Client: My target is an acylphosphatase from Lactobacillaceae, and my nanobody sits against a helix and the strands beside it.

Target sequence: MLNYLILVSGRVQGVGFRYFTWQLAKDAGLMGTVRNLDDGRVEIVAQGPAKALRQFLFSIKAGPSPYAKVTKVQVKEQNLADFSSFEITN

Starting nanobody: EVQLVESGGGVVQPGGSLRLSCVASRIDYRMEIMAWYRQTPGNQRDWLATINDEGDADYADSVKGRFTVSRDNAKNTVYLQMNSLRPEDTALYYCRDLLQGYWGQGTLVTVSS

Here is the predicted structure of the unmutated complex.
């Protein structure tokens, strides 16, 4: 079990990116959150098995839709937290 | 298939510095999101730093301000500059490709008076 803080830059707000992130996380069985930041980035907290997180990170970096363009992905590993679901929080 | 090879470990006094390197074995392999970990005997590997393909770095609180991760894409190499080393930094240091899941074999750093 790992926890990643993922910061996504590019054309990622107002283009359905959080919804696609939420769907990808649910399909992968990941817990956590996704939200827009005031600086135009999207913040993702994703927690789950290492293999699921690796596949999720790959999909995020590739970009989940033709309307979203991911230009940078930053990853920080965090301590495990208590989650019961994966949610959009902002 | 792809092997990551760490080097640059050794014995250093407290307060000293070392620079670690992580080189990929295949020329057609591109490093993307790379990370450094360390491990002491009997413990799990601890994350230290991540660097993305744009050169943006993130650090664990325990090493922030002392360690710097960098990359040279022309040499397919990632570096870890370790300054102000402490006895607690004694460990086996690993690099990893976070997208492909590859690990290196590790390089030993010993901080001892």

Consultant: The site includes target R54, L57, F58 and K61 on the helix, and Y4, L7 and T71 through E77 on the strands. Numbering is sequential along each chain, without an antibody scheme. Every structure and binding outcome here is computed rather than measured. Each step is compared with the current lead, initially your starting nanobody.

Client: How does binding change with I to V at position 33 plus L to F at position 99?

Consultant: Predicted binding erodes sharply. In the lead, I33 in CDR1 touches target K61, V73 and V75, while L99 in CDR3 rests on L57 and K61. The variant has no reliable pose, and this step cannot separate the two swaps.

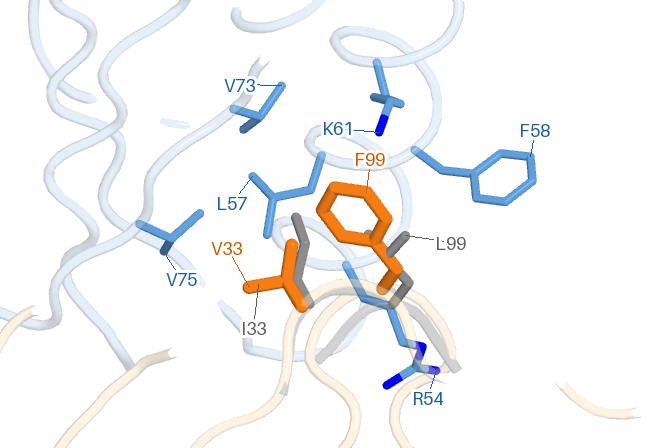
I to V at position 33 and L to F at position 99 near target L57, K61, V73 and V75, with old side chains gray, new ones orange and target residues blue. The close-ups each come from a single predicted structure, whose polar contacts are dashed; some don't hold up in repeat predictions, and the text doesn't count them.

Client: I can only fund improvements. Does D to Y at position 56 qualify?

Consultant: It doesn't; predicted binding goes down. This CDR2 aspartate forms a salt bridge with target K72 and touches Q74. Tyrosine keeps the Q74 contact but loses the bridge, the likely cost. Binder I33 also loses touch with target K61.

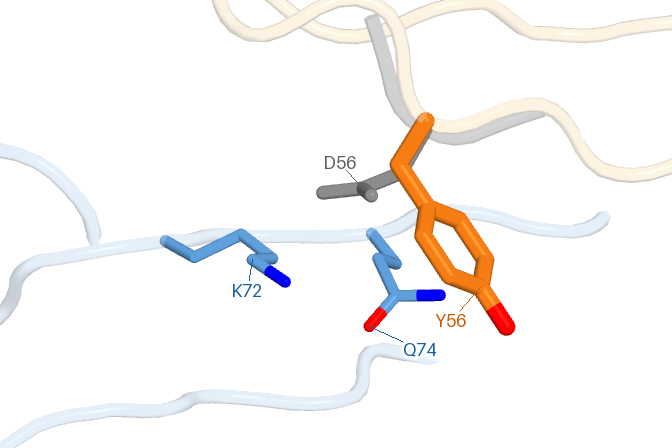
D to Y at position 56, with target K72 and Q74.

Client: Does I to V at position 33, on its own, damage the interface?

Consultant: Yes, predicted binding suffers badly, with no dependable pose. Valine is just one carbon smaller, so isoleucine's reach toward target K61, V73 and V75 may matter. This swap is enough for a large loss without any change at 99.

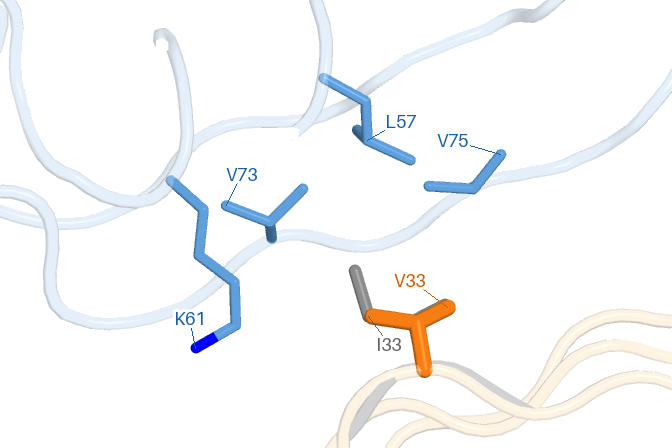
I to V at position 33, overlaid on the lead's pose, with target K61, V73 and V75.

Client: Briefly, what does L to W at position 98 do?

Consultant: It greatly weakens predicted binding. L98 in CDR3 lies against target V75, and the tryptophan variant cannot be placed with confidence. The double ring may be too bulky there.

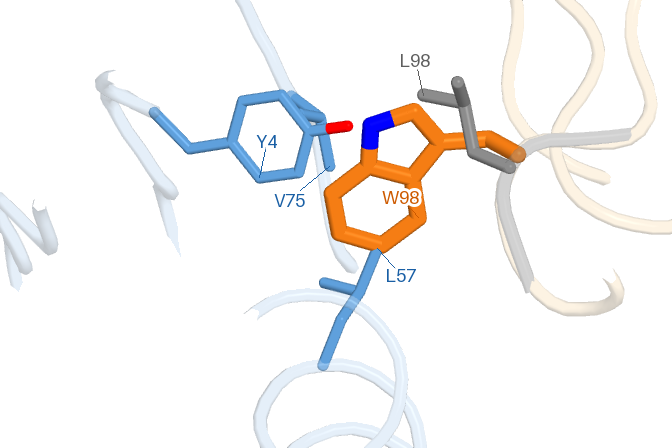
L to W at position 98, overlaid on the lead's pose, with target Y4, L57 and V75.

Client: Does R to W at position 96 earn a place in my budget?

Consultant: No, predicted binding falls steeply. R96 in CDR3 sits near target R54, so removing a like charge sounds helpful, yet no trustworthy pose emerges. The contacts don't explain this loss.

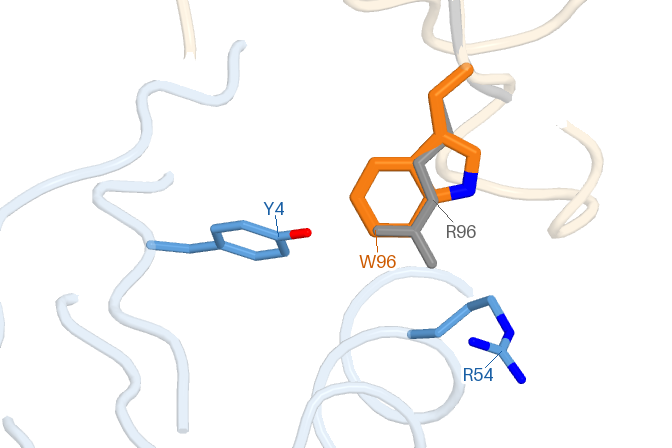
R to W at position 96, overlaid on the lead's pose, with target Y4 and R54.

Client: Would D to Q at position 56 harm the interface?

Consultant: Yes, binding likely suffers greatly, and the pose becomes uncertain. Glutamine is polar but neutral, so like tyrosine it cannot replace the salt bridge to target K72. Why it fares worse than tyrosine is unclear.

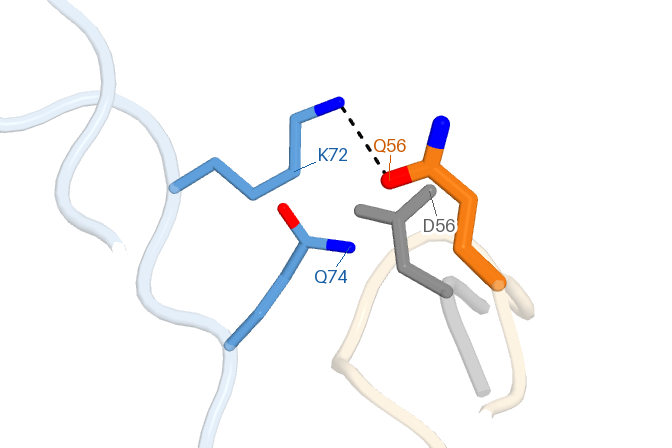
D to Q at position 56, with target K72 and Q74.

Client: What is the effect of D to L at position 56 with L to Q at position 98?

Consultant: Predicted binding drops a long way, leaving no convincing pose. The pair removes the charge facing target K72 and puts a polar group where leucine met hydrophobic V75. Either could be responsible.

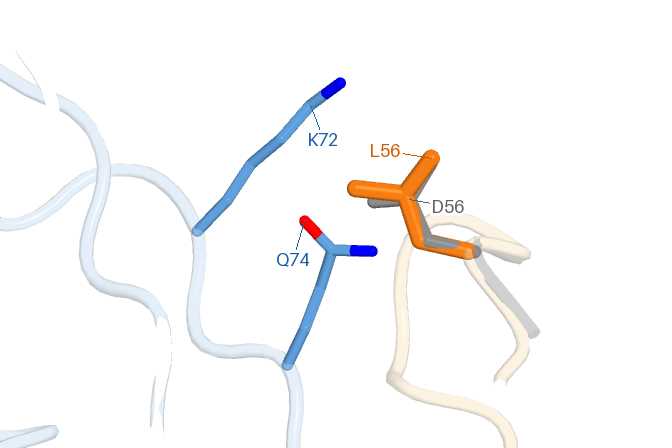
D to L at position 56, overlaid on the lead's pose, with target K72 and Q74.

Client: Is L to I at both positions 98 and 99 worth funding?

Consultant: It is; predicted binding goes up, and this becomes the current lead. I98 still meets target V75, while I99 keeps L57 and trades K61 for F58. Isoleucine branches closer to the backbone and may fit this hydrophobic patch better, though neither swap can take sole credit. The gain comes despite binder K64 now lying near the like-charged target K76.

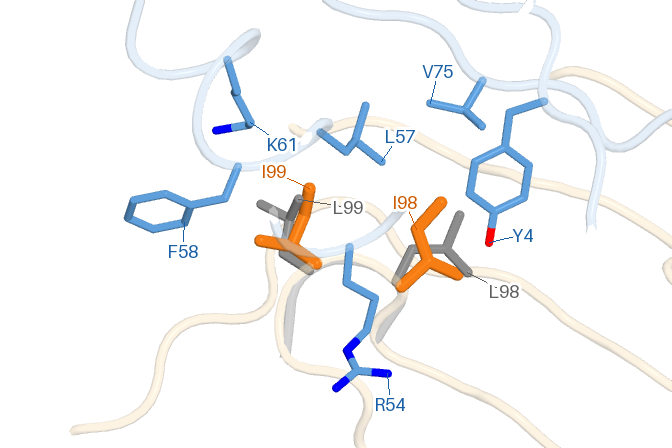
L to I at positions 98 and 99, with target L57, F58, K61 and V75.

Client: Does D to E at position 53 hurt the interface?

Consultant: No, it likely benefits binding, and it joins the current lead. Both acids form a salt bridge from CDR2 to target K61, but glutamate's extra carbon may allow a more comfortable geometry. Binder I99 also gains contact with target K61, while binder I33 loses V75.

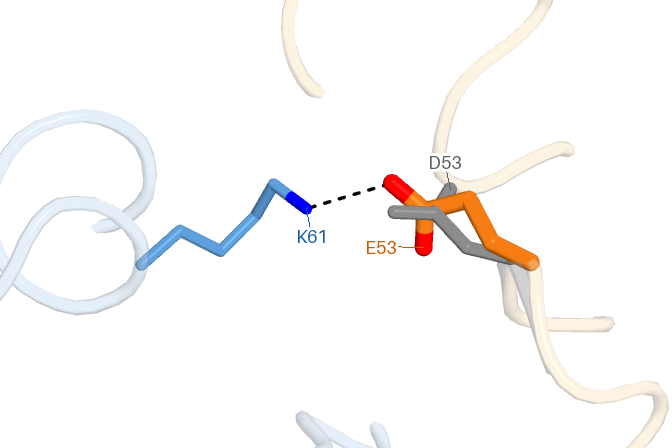
D to E at position 53, with target K61.

Client: How does G to S at position 101 affect binding?

Consultant: It erodes predicted binding. This CDR3 glycine only grazes target R54, whereas serine rests against it. Binder I33 regains target V75, and binder R96 no longer sits close to R54. Those changes look favorable and don't explain the loss; perhaps the loop needs glycine's backbone freedom.

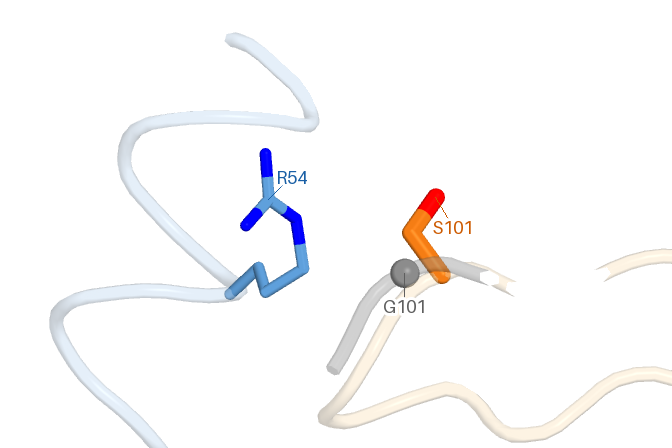
G to S at position 101, with target R54.

Client: Does D to F at position 58 qualify as an improvement?

Consultant: It qualifies; predicted binding rises, so the current lead takes it on. The CDR2 aspartate only skims target Q74, V75 and K76. Phenylalanine lies against all three and reaches L7, and binder I33 recovers its contact with V75. The ring probably covers strand surface that the short acid left exposed.

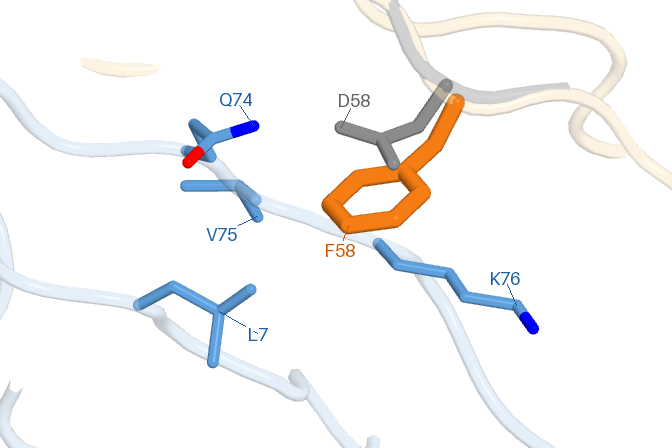
D to F at position 58, with target L7, Q74, V75 and K76.

Client: Is I to S at position 33 damaging?

Consultant: Yes, predicted binding suffers severely, and no reliable pose remains. I33 now covers target V73 and V75, and serine is small and polar. Together with the valine result, this suggests the position needs isoleucine's full hydrophobic bulk.

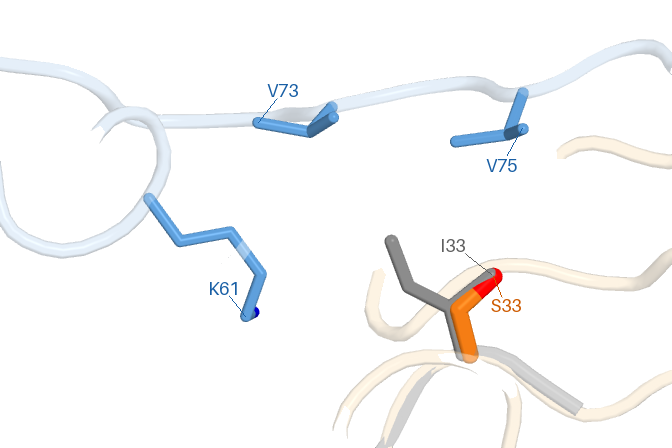
I to S at position 33, overlaid on the lead's pose, with target K61, V73 and V75.

Client: What happens with F to D at position 58 plus I to L at position 99?

Consultant: Predicted binding weakens. Both swaps restore starting residues. D58 merely brushes target Q74 and V75, and L99 keeps target L57 and K61 but loses the target's F58. A salt bridge from binder E32 to target K61 also disappears. Reduced packing is a plausible cause, though each swap's share is unknown.

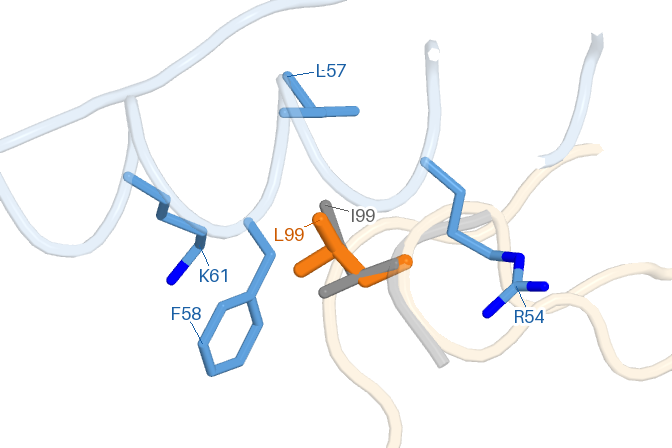
I to L at position 99, with target L57, F58 and K61.

Client: Should my budget cover T to V at position 50?

Consultant: No, predicted binding goes far down, without a credible pose. T50 in CDR2 touches target V75, and valine has nearly the same shape but no hydroxyl. In the starting design, T50 hydrogen-bonds to V75's backbone. The current lead shows only packing there, so a role for the hydroxyl remains an inference.

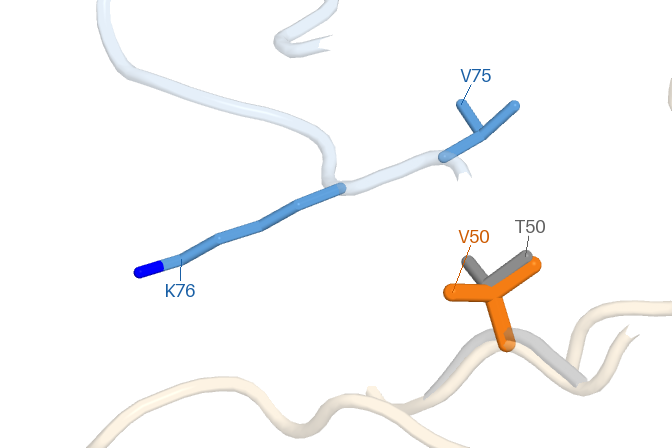
T to V at position 50, overlaid on the lead's pose, with target V75 and K76.

Client: Would T to Y at position 50 with D to E at position 56 damage the interface?

Consultant: Yes, binding likely suffers heavily, and the pose is unresolved. Tyrosine may crowd target V75, while glutamate keeps the charge facing K72 but changes its reach. Since they come together, this says little about glutamate alone.

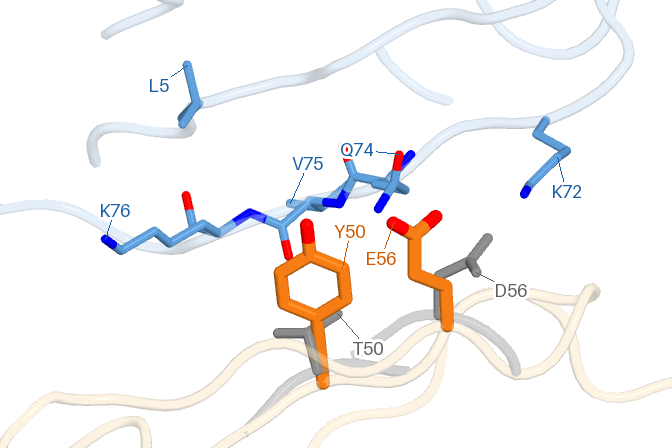
T to Y at position 50 and D to E at position 56, overlaid on the lead's pose, with target K72, Q74 and V75.

Client: How does N to K at position 52 change binding?

Consultant: It cuts predicted binding sharply, with no firm pose. N52 in CDR2 hydrogen-bonds to the backbone of target V73. Lysine is probably too long to keep that bond, and it brings positive charge near target K72.

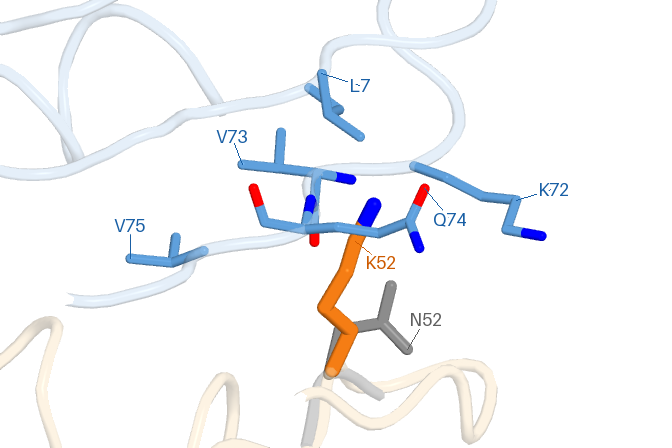
N to K at position 52, overlaid on the lead's pose, with target K72, V73 and Q74.

Client: Does I to T at position 98 make the funding cut?

Consultant: It doesn't; predicted binding plunges, and the variant cannot be placed reliably. Threonine keeps isoleucine's branching but offers target V75 less hydrophobic surface. With tryptophan also faring poorly, a medium-sized aliphatic side chain seems the best fit.

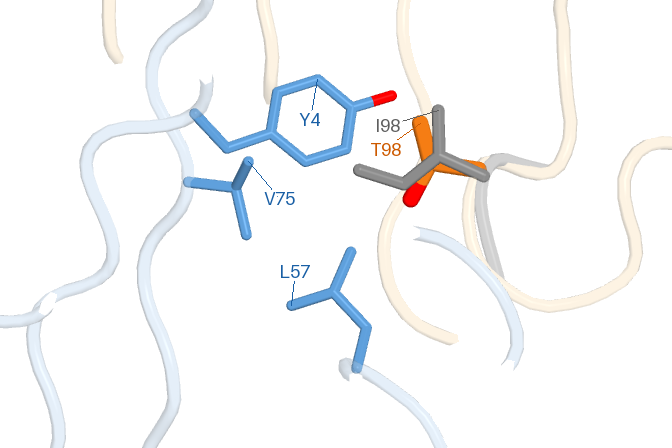
I to T at position 98, overlaid on the lead's pose, with target Y4, L57 and V75.

Client: Does F to W at position 58 harm the interface?

Consultant: Yes, predicted binding suffers greatly. Tryptophan keeps phenylalanine's contacts with target L7, Q74, V75 and K76 and adds L5, so the contacts don't account for the loss. The larger ring may fit awkwardly despite touching more.

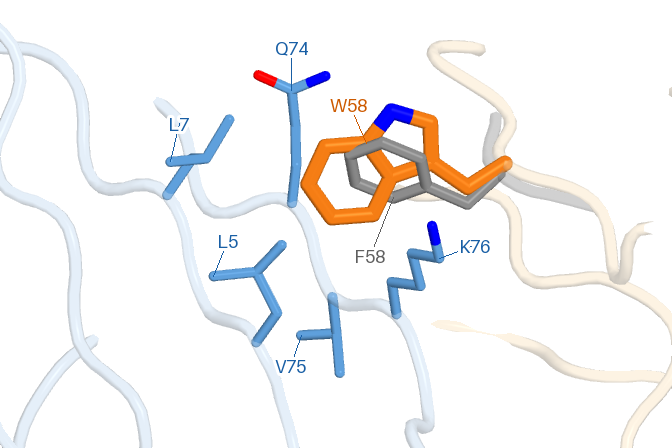
F to W at position 58, with target L5, L7, Q74, V75 and K76.

Client: What do E to D at position 53 and E to Q at position 54 do together?

Consultant: They lower predicted binding. D53 still bridges to target K61, but binder I99 loses its contact with that lysine. Next door in CDR2, Q54 exchanges glutamate's packing on target K72 for a hydrogen bond to T71's backbone. The decline fits the earlier preference for E53, but losing an acid near K72 could also contribute.

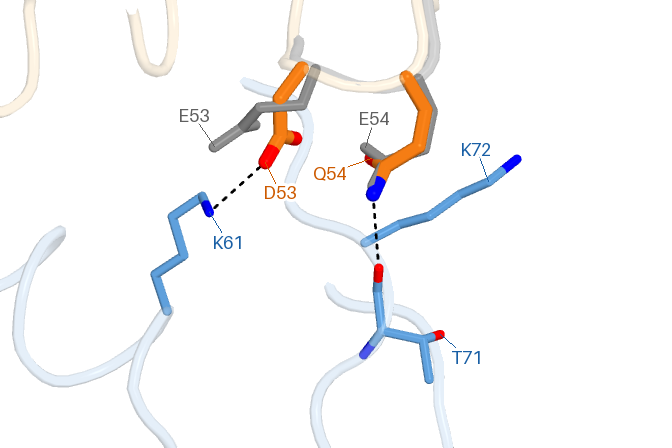
E to D at position 53 and E to Q at position 54, with target K61, T71 and K72.

Client: Which design comes out best overall?

Consultant: The current lead, which carries D to E at position 53, D to F at position 58, and L to I at positions 98 and 99. It is predicted to bind far better than the start, with a confidently modelled interface.

Final nanobody: EVQLVESGGGVVQPGGSLRLSCVASRIDYRMEIMAWYRQTPGNQRDWLATINEEGDAFYADSVKGRFTVSRDNAKNTVYLQMNSLRPEDTALYYCRDIIQGYWGQGTLVTVSS

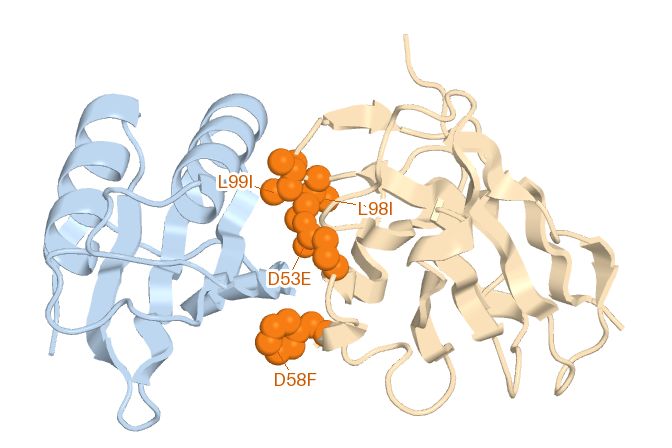
The final complex, with the target pale blue, the binder pale orange and side chains that differ from the start as orange spheres.

Client: So what does this target want from a binder?

Consultant: The predictions favor closely sized hydrophobic side chains flanked by acids. Binder I33 and I98 cover target V75, with I33 also on V73, and binder I99 meets target L57, F58 and K61. At binder position 58, phenylalanine suits the strand surface around target L7 and Q74 through K76.

For the target's lysines, they favor binder E53 facing K61, where E32 also forms a bridge, and binder D56 facing K72. Keep binder N52 for its bond to the target V73 backbone, along with T50 and G101. Framework Y37 hydrogen-bonds to target E77 and W47 rests on K76 and E77, though no step tests either.

They argue against shrinking binder position 33, neutralizing 56, putting valine at 50, lysine at 52 or threonine at 98, and placing tryptophan at 58, 96 or 98. On this modelled surface, fit appears to count for more than added bulk or extra contacts.